# Designing a minibinder against a DUF7668 protein

The target was a DUF7668 domain-containing protein from Vibrionaceae.

Target sequence: MFKLTCLNKAEELKRYCQRWLDYLASQKFELADSLIDEANCYGQMWKKHLVFDAINDYFGDEREVKFDSCSIEVCNPKFLEAYDGTLMLDFDLMLNGELSDLTVQFEFSPVDNCMYKVSIHDIHVL

Starting binder sequence: RRESRRQFNFAKKAALEVYSELGIELSDQQIYGITRYVHDQVVGLAKSEEEFKEFAKEFIKNNPKYLLSLFKFDV

Modelled complex:
């Protein structure tokens, strides 16, 4: 769950997604999964299994993938705010030491008083 | 796996063309948001790259005001 403190929405979203990246890079997959609160609009809960399925589809096989701990600032972050109050941050994954064109699309849905439920809309090539 | 980078770039170009003809200047954030939304709506419907290009262009042409209303500049 994400709490907005009203300082800088884009920066606060980047810090939240940076924790997700850092957990994946350190192989703390349960902690990464704990940052995802709900399924997306297609009923997909983007926990470890779906994340690795998307990566395997990207490479075309099952292989060892190393997430790199890198600053989200070098991952082409794109911030959007929808009219209904939904916040979005898209960024490219750094895999096996290289920035890929595989994009993660985080969504932050308002629920109460600066509180947001976090989902991943998709992980795909844009 | 798809060649969706080309599709995303086509949707971006189509959006720029449509709004230029309407005399509307888009910010970088609006360009990205509109392109992202159009790509998401069309990629699930199109069965080929040719269909994607056709559907994306038609979607933008038919919904220019709606697409402008999807995102806001400030809170």

All structures and binding effects described here were computed with a model, not measured.

Variant 1. Asp40Ser replaced an aspartate in the binder's second helix that lay against target His121 and hydrogen-bonded to it. Predicted binding was stronger, and the replacement was kept. Ser40 gave up His121, and its backbone formed a hydrogen bond with target Tyr42. A small, neutral side chain may have suited this spot better than a carboxylate, which is costly to shield from water.

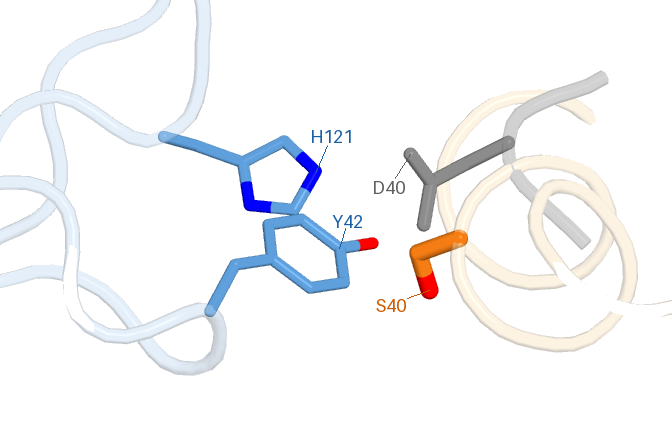
Asp40Ser beside target Tyr42 and His121, with the old side chain gray, the new one orange and target residues blue. These views use one predicted model apiece and draw its polar contacts as dashes; the text counts only contacts that most of the models share.

Variant 2. Lys72Asp reversed the charge of a binder loop residue that touched target Glu81 and Tyr83, holding Glu81 through a salt bridge and a hydrogen bond between backbones. The predicted loss was large, and Lys72 stayed. The model could not place the variant reliably. Repulsion between the aspartate and Glu81 was a likely cause.

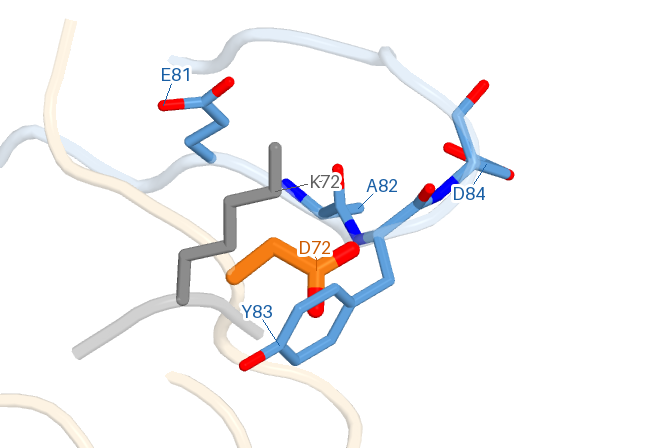
Lys72Asp laid onto the earlier design's pose, near target Glu81 and Tyr83.

Variant 3. Gly33Asn added a side chain where the binder's second helix only grazed target Leu80. The variant was far less likely to bind, by the model, and was dropped. No dependable bound arrangement emerged, perhaps because glycine had left room for the helix to approach the target's strand.

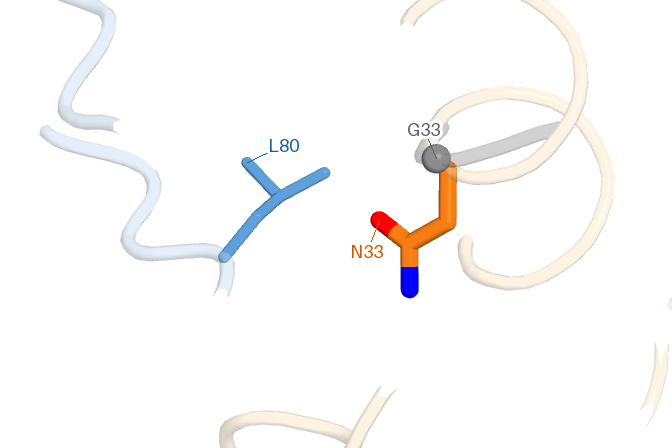
Gly33Asn beside target Leu80.

Variant 4. Arg2Asn changed a residue near the binder's amino terminus that had no lasting target contact. Predicted binding was essentially unchanged, so Arg2 remained. Asn2 found no partner either. Binder Arg1 gained a hydrogen bond to the backbone of target Tyr58, and binder Arg5 met target Leu126, without evident benefit.

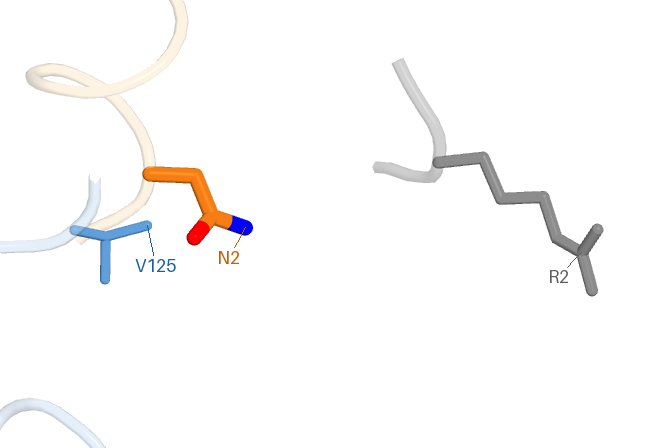
Arg2Asn near target Val125, with the old binder laid onto the new pose.

Variant 5. Arg5Lys altered a residue in the binder's first helix that lacked a steady partner in the best design so far. It brought a predicted gain and was carried forward. Lys5 formed a salt bridge with target Asp101, rested against target Val125 and Leu126, and hydrogen-bonded to Val125 backbone to backbone. Elsewhere, the backbone of binder Arg1 bonded to target Asp57, while binder Tyr32 left Leu126. The slimmer lysine may have fitted better beside the end of the target chain.

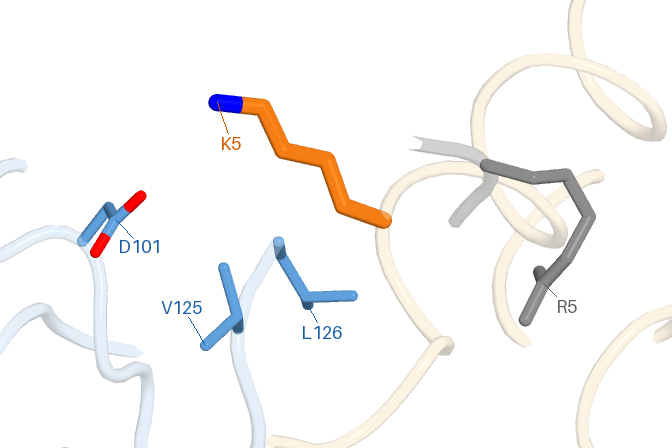
Arg5Lys with target Asp101, Val125 and Leu126, the old binder laid onto the new pose.

Variant 6. Ser40Asp restored the original residue where the binder's backbone bonded to target Tyr42. Predicted binding was much weaker, and Ser40 was retained. Asp40 regained the hydrogen bond to target His121 but lost the one to Tyr42, and binder Ser4 parted from target His124. The His121 bond apparently did not repay the cost of accommodating aspartate.

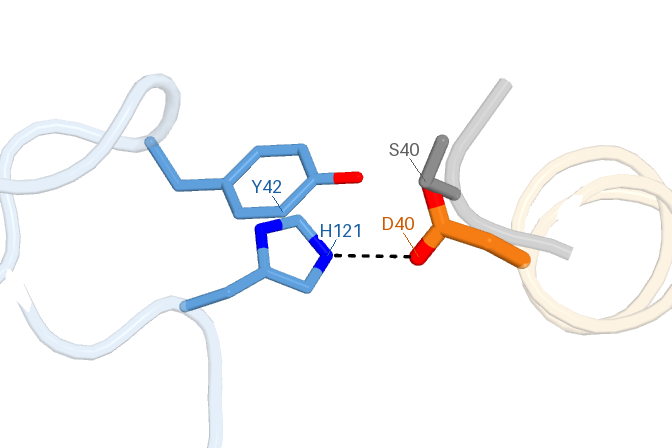
Ser40Asp beside target Tyr42 and His121.

Variant 7. Lys5Tyr and Phe71Met were made together. Binder Lys5 had engaged target Asp101, Val125 and Leu126, while Phe71, in a binder loop, lay against target Leu80, Glu81, Ala82 and Met88. The pair was predicted to destabilize the complex greatly and was discarded. The binder shifted, with Tyr5 making no salt bridge and only brushing Val125 and Leu126, and Met71 reaching Leu80 alone. Hydrogen bonds to target Tyr42, Phe79 and Tyr83 also vanished. Either replacement could have been responsible.

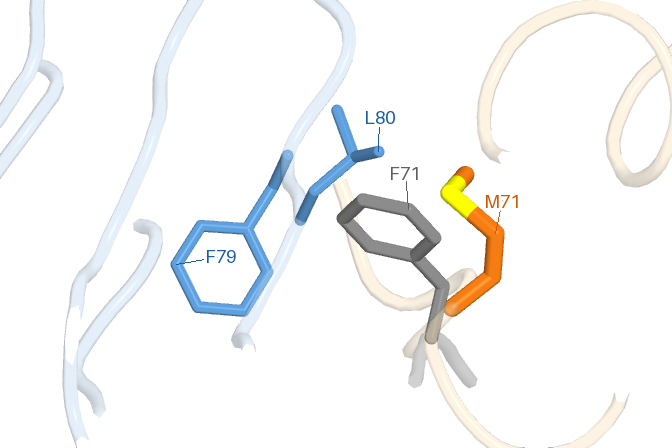
Phe71Met near target Phe79 and Leu80, with the old binder laid onto the new pose.

Variant 8. Arg36Asn shortened a residue in the binder's second helix that touched target Met88 and Gln105 and formed salt bridges with target Asp90 and Glu107. A large predicted loss followed, so Arg36 stayed. The model found no convincing complex. Short and neutral, asparagine presumably could neither span these acidic residues nor balance their charge.

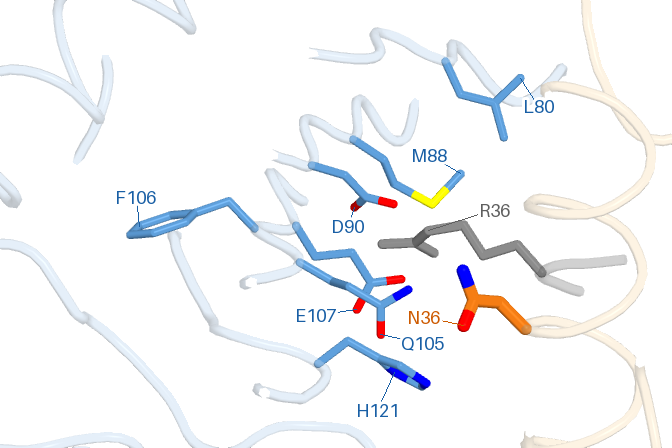
Arg36Asn with target Met88, Asp90, Gln105 and Glu107.

Variant 9. Phe71Met, this time alone, removed the binder ring that covered target Leu80, Glu81, Ala82 and Met88. Predicted binding fell sharply, and the variant was set aside. Met71 still reached Leu80, Ala82 and Met88, but not Glu81. Hydrophobicity alone thus seemed insufficient: a flat, rigid ring probably filled this patch better than a flexible chain.

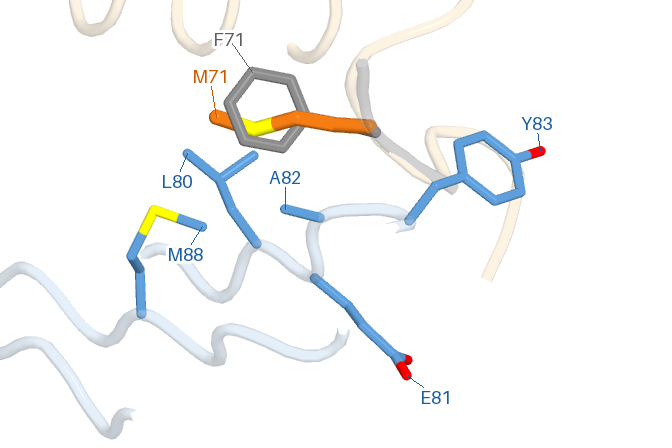
Phe71Met with target Leu80, Glu81, Ala82 and Met88.

Variant 10. Phe8Trp enlarged a ring in the binder's first helix that touched target Leu126, and Gly44Pro changed a second-helix residue with no regular target contact. Together they were predicted to stabilize the complex, and both were kept. Trp8 reached target His124 as well as Leu126, and Pro44 settled against target Tyr42. The added nonpolar contact may have outweighed the loss of binder Lys5's salt bridge and the approach of binder Lys72 to the like-charged target Lys9. Neither replacement could be credited separately.

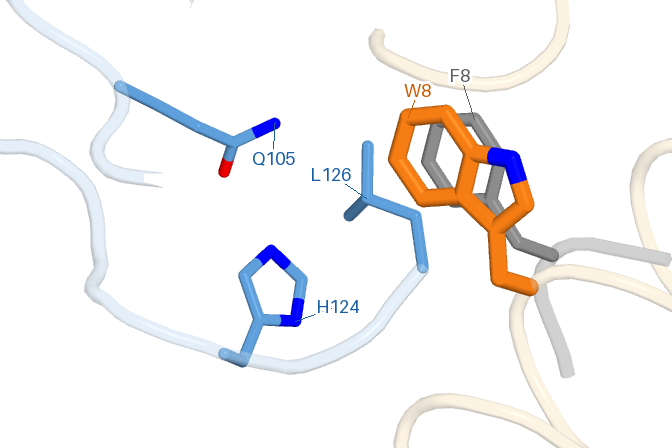
Phe8Trp beside target Gln105, His124 and Leu126.

Variant 11. His39Tyr exchanged a ring in the binder's second helix that just skimmed target His124. There was no clear predicted gain or loss, and His39 remained. Tyr39 sat more fully against His124, but binder Ser4 lost its hydrogen bond to that residue, so the effects may have cancelled.

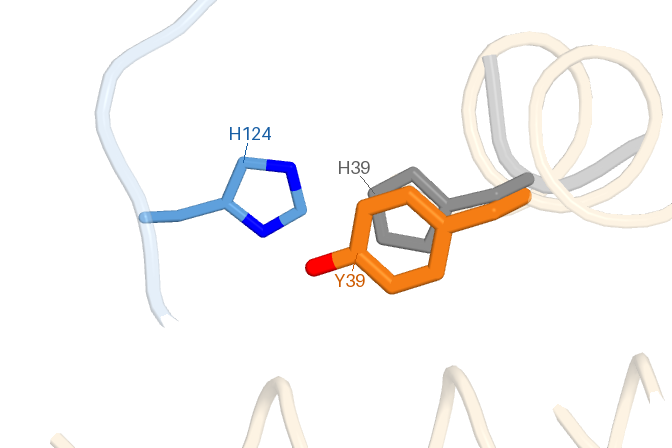
His39Tyr beside target His124.

Variant 12. Lys61Glu reversed a charge in the binder's third helix, at a position with no persistent target contact. The variant was about as likely to bind, by the model, as the best design so far and was not adopted. Glu61 also stayed clear of the target, which probably explained the indifference.

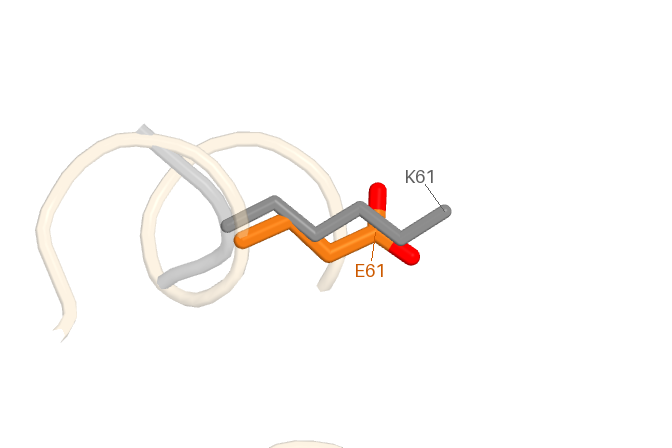
Lys61Glu, with no target residue near enough to be drawn.

Variant 13. Arg1Lys was paired with Phe71Ile. Binder Arg1 had only brushed target Asp57, whereas Phe71 covered the target patch around Leu80 and Met88. Predicted binding was far weaker, and neither replacement was kept. In a shifted pose, Lys1 made only glancing contacts, Ile71 touched Leu80 alone, and binder Lys5 no longer rested on target Val125 and Leu126. Loss of the ring was the likelier cause, given variant 9, although Phe71Ile was not tested alone.

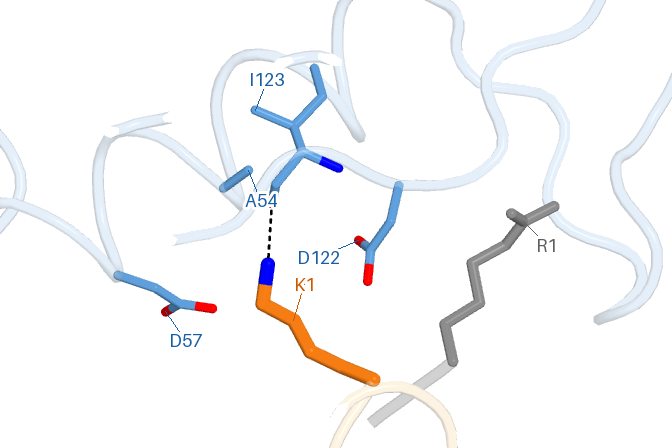
Arg1Lys near target Ala54, Asp57, Asp122 and Ile123, with the old binder laid onto the new pose.

Variant 14. Tyr32Asn and Leu70Phe altered the binder's second and fourth helices. Tyr32 had lain across target Lys78, Leu80, Asp90 and Leu126 and hydrogen-bonded to Asp90, while Leu70 shared a backbone hydrogen bond with target Tyr83. The pair gave a large predicted loss and was rejected. Both hydrogen bonds survived, and Phe70 added contact with target Ala82 and Asp84, but Asn32 lacked the ring's packing. This suggested, without isolating it, that tyrosine supplied more than a hydrogen bond.

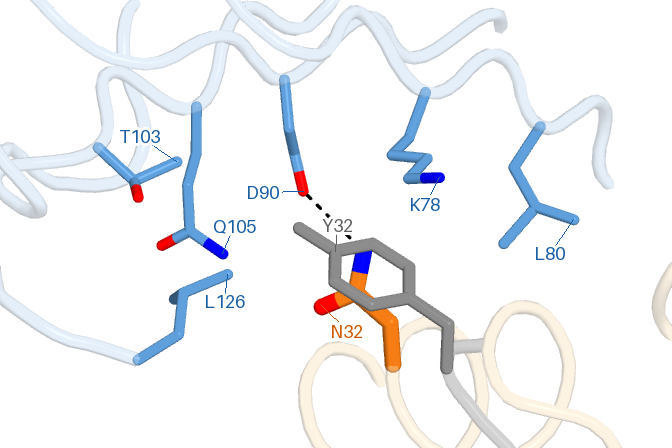
Tyr32Asn with target Lys78, Leu80, Asp90 and Leu126.

Variant 15. Tyr32Gln removed the same binder ring from its site around target Leu80 and Asp90, while Ser69Ala changed a fourth-helix residue that lightly touched target Tyr83. By the model, the variant was much less likely to bind, and it was dropped. It had no reliable pose from which to read contacts. Loss of the tyrosine was again a plausible cause, though Ser69Ala may have contributed.

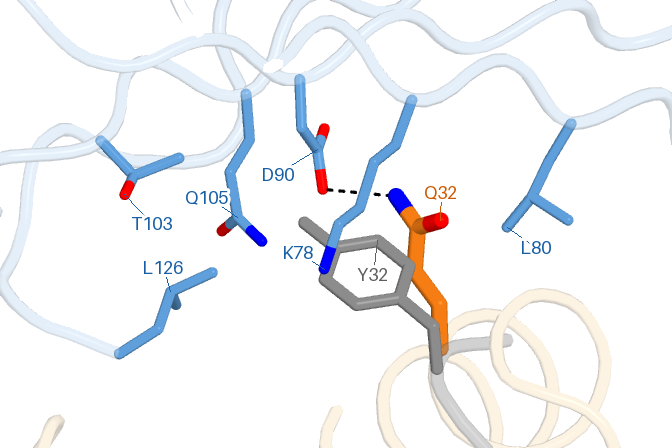
Tyr32Gln with target Lys78, Leu80, Asp90 and Leu126.

Variant 16. Ser40His introduced a ring where the binder's backbone bonded to target Tyr42. It was predicted to destabilize the complex markedly, so serine stayed. His40 kept that bond and pressed against target Cys41, Tyr42 and His121, while binder Arg36 lost its packing against target Glu107. The backbone bond was evidently not enough, and the extra bulk may have disturbed the seating of the helix.

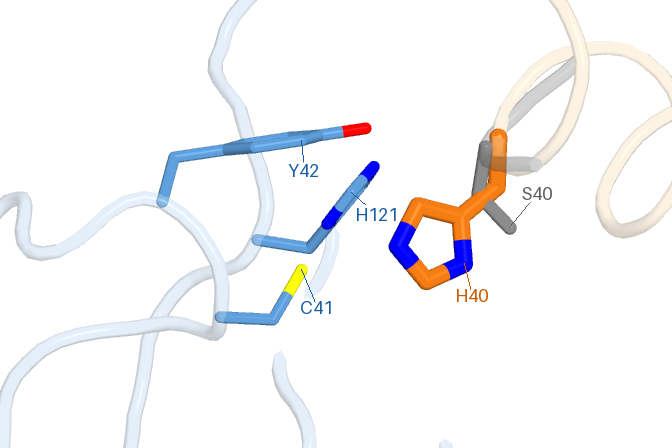
Ser40His beside target Cys41, Tyr42 and His121.

Variant 17. Arg1Met replaced the binder's first residue, which was in marginal contact with target Asp57. Predicted binding was stronger, and the replacement was adopted. Met1 had no steady partner. Binder Arg2 gained contact with target Val125, while target His124 lost its hydrogen bond with binder Ser4 and its contact with binder Trp8. These changes did not clearly explain the gain.

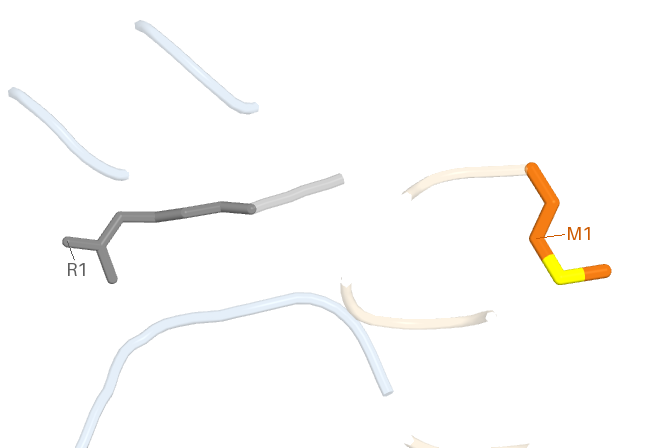
Arg1Met, with the old binder laid onto the new pose and no target residue near enough to be drawn.

Variant 18. Ser4Met lengthened a residue in the binder's first helix that touched target His124 and hydrogen-bonded to the backbone of target Val125. The result was a predicted loss, and Ser4 was retained. Met4 still touched His124 but lacked the hydrogen bond, and binder Arg2 lost its hold on target Tyr58 and Val125. A small hydroxyl side chain probably suited this stretch of backbone better than a long nonpolar one.

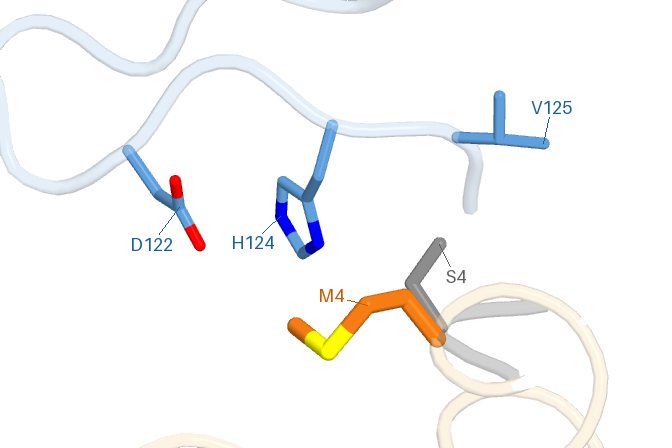
Ser4Met beside target Asp122, His124 and Val125.

The best design overall was variant 17, which carried Arg1Met, Arg5Lys, Phe8Trp, Asp40Ser and Gly44Pro. Its predicted binding was far stronger than that of the starting design, and its interface was modelled with confidence.

Final binder sequence: MRESKRQWNFAKKAALEVYSELGIELSDQQIYGITRYVHSQVVPLAKSEEEFKEFAKEFIKNNPKYLLSLFKFDV

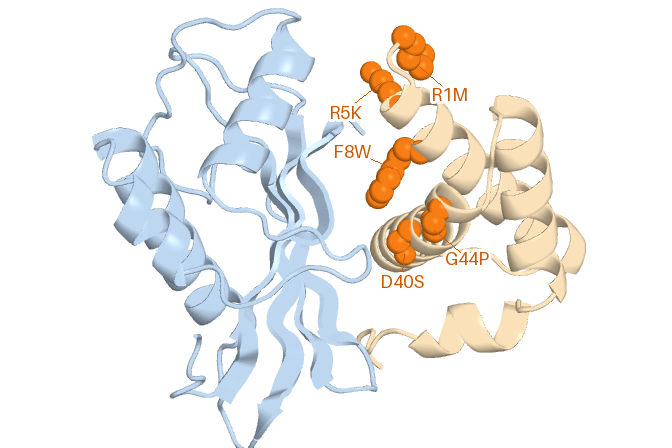
The final complex, with the target pale blue, the binder pale orange and side chains that differ from the start as orange spheres.

Against this target, the predictions favored aromatic rings on the strand surface and positive charges beside its acidic residues. Binder Phe71 covered target Leu80, Ala82 and Met88, and binder Tyr32, tested only in paired replacements, lay across target Lys78, Leu80, Asp90 and Leu126. Binder Arg36 paired with target Asp90 and Glu107, and binder Lys72 with target Glu81. Near target Val125 and Leu126, the model preferred serine at binder position 4 and lysine at position 5. It also favored binder Trp8 and Pro44 as a pair, against target Leu126 and Tyr42 respectively, and binder Met1 for no evident structural reason.

Small, neutral residues were preferred at binder positions 33 and 40. The predictions argued against enlarging either, placing an acid at position 40 or 72, removing the arginine at 36, or trading the rings at 32 and 71 for smaller side chains, even when a hydrogen bond or some packing survived.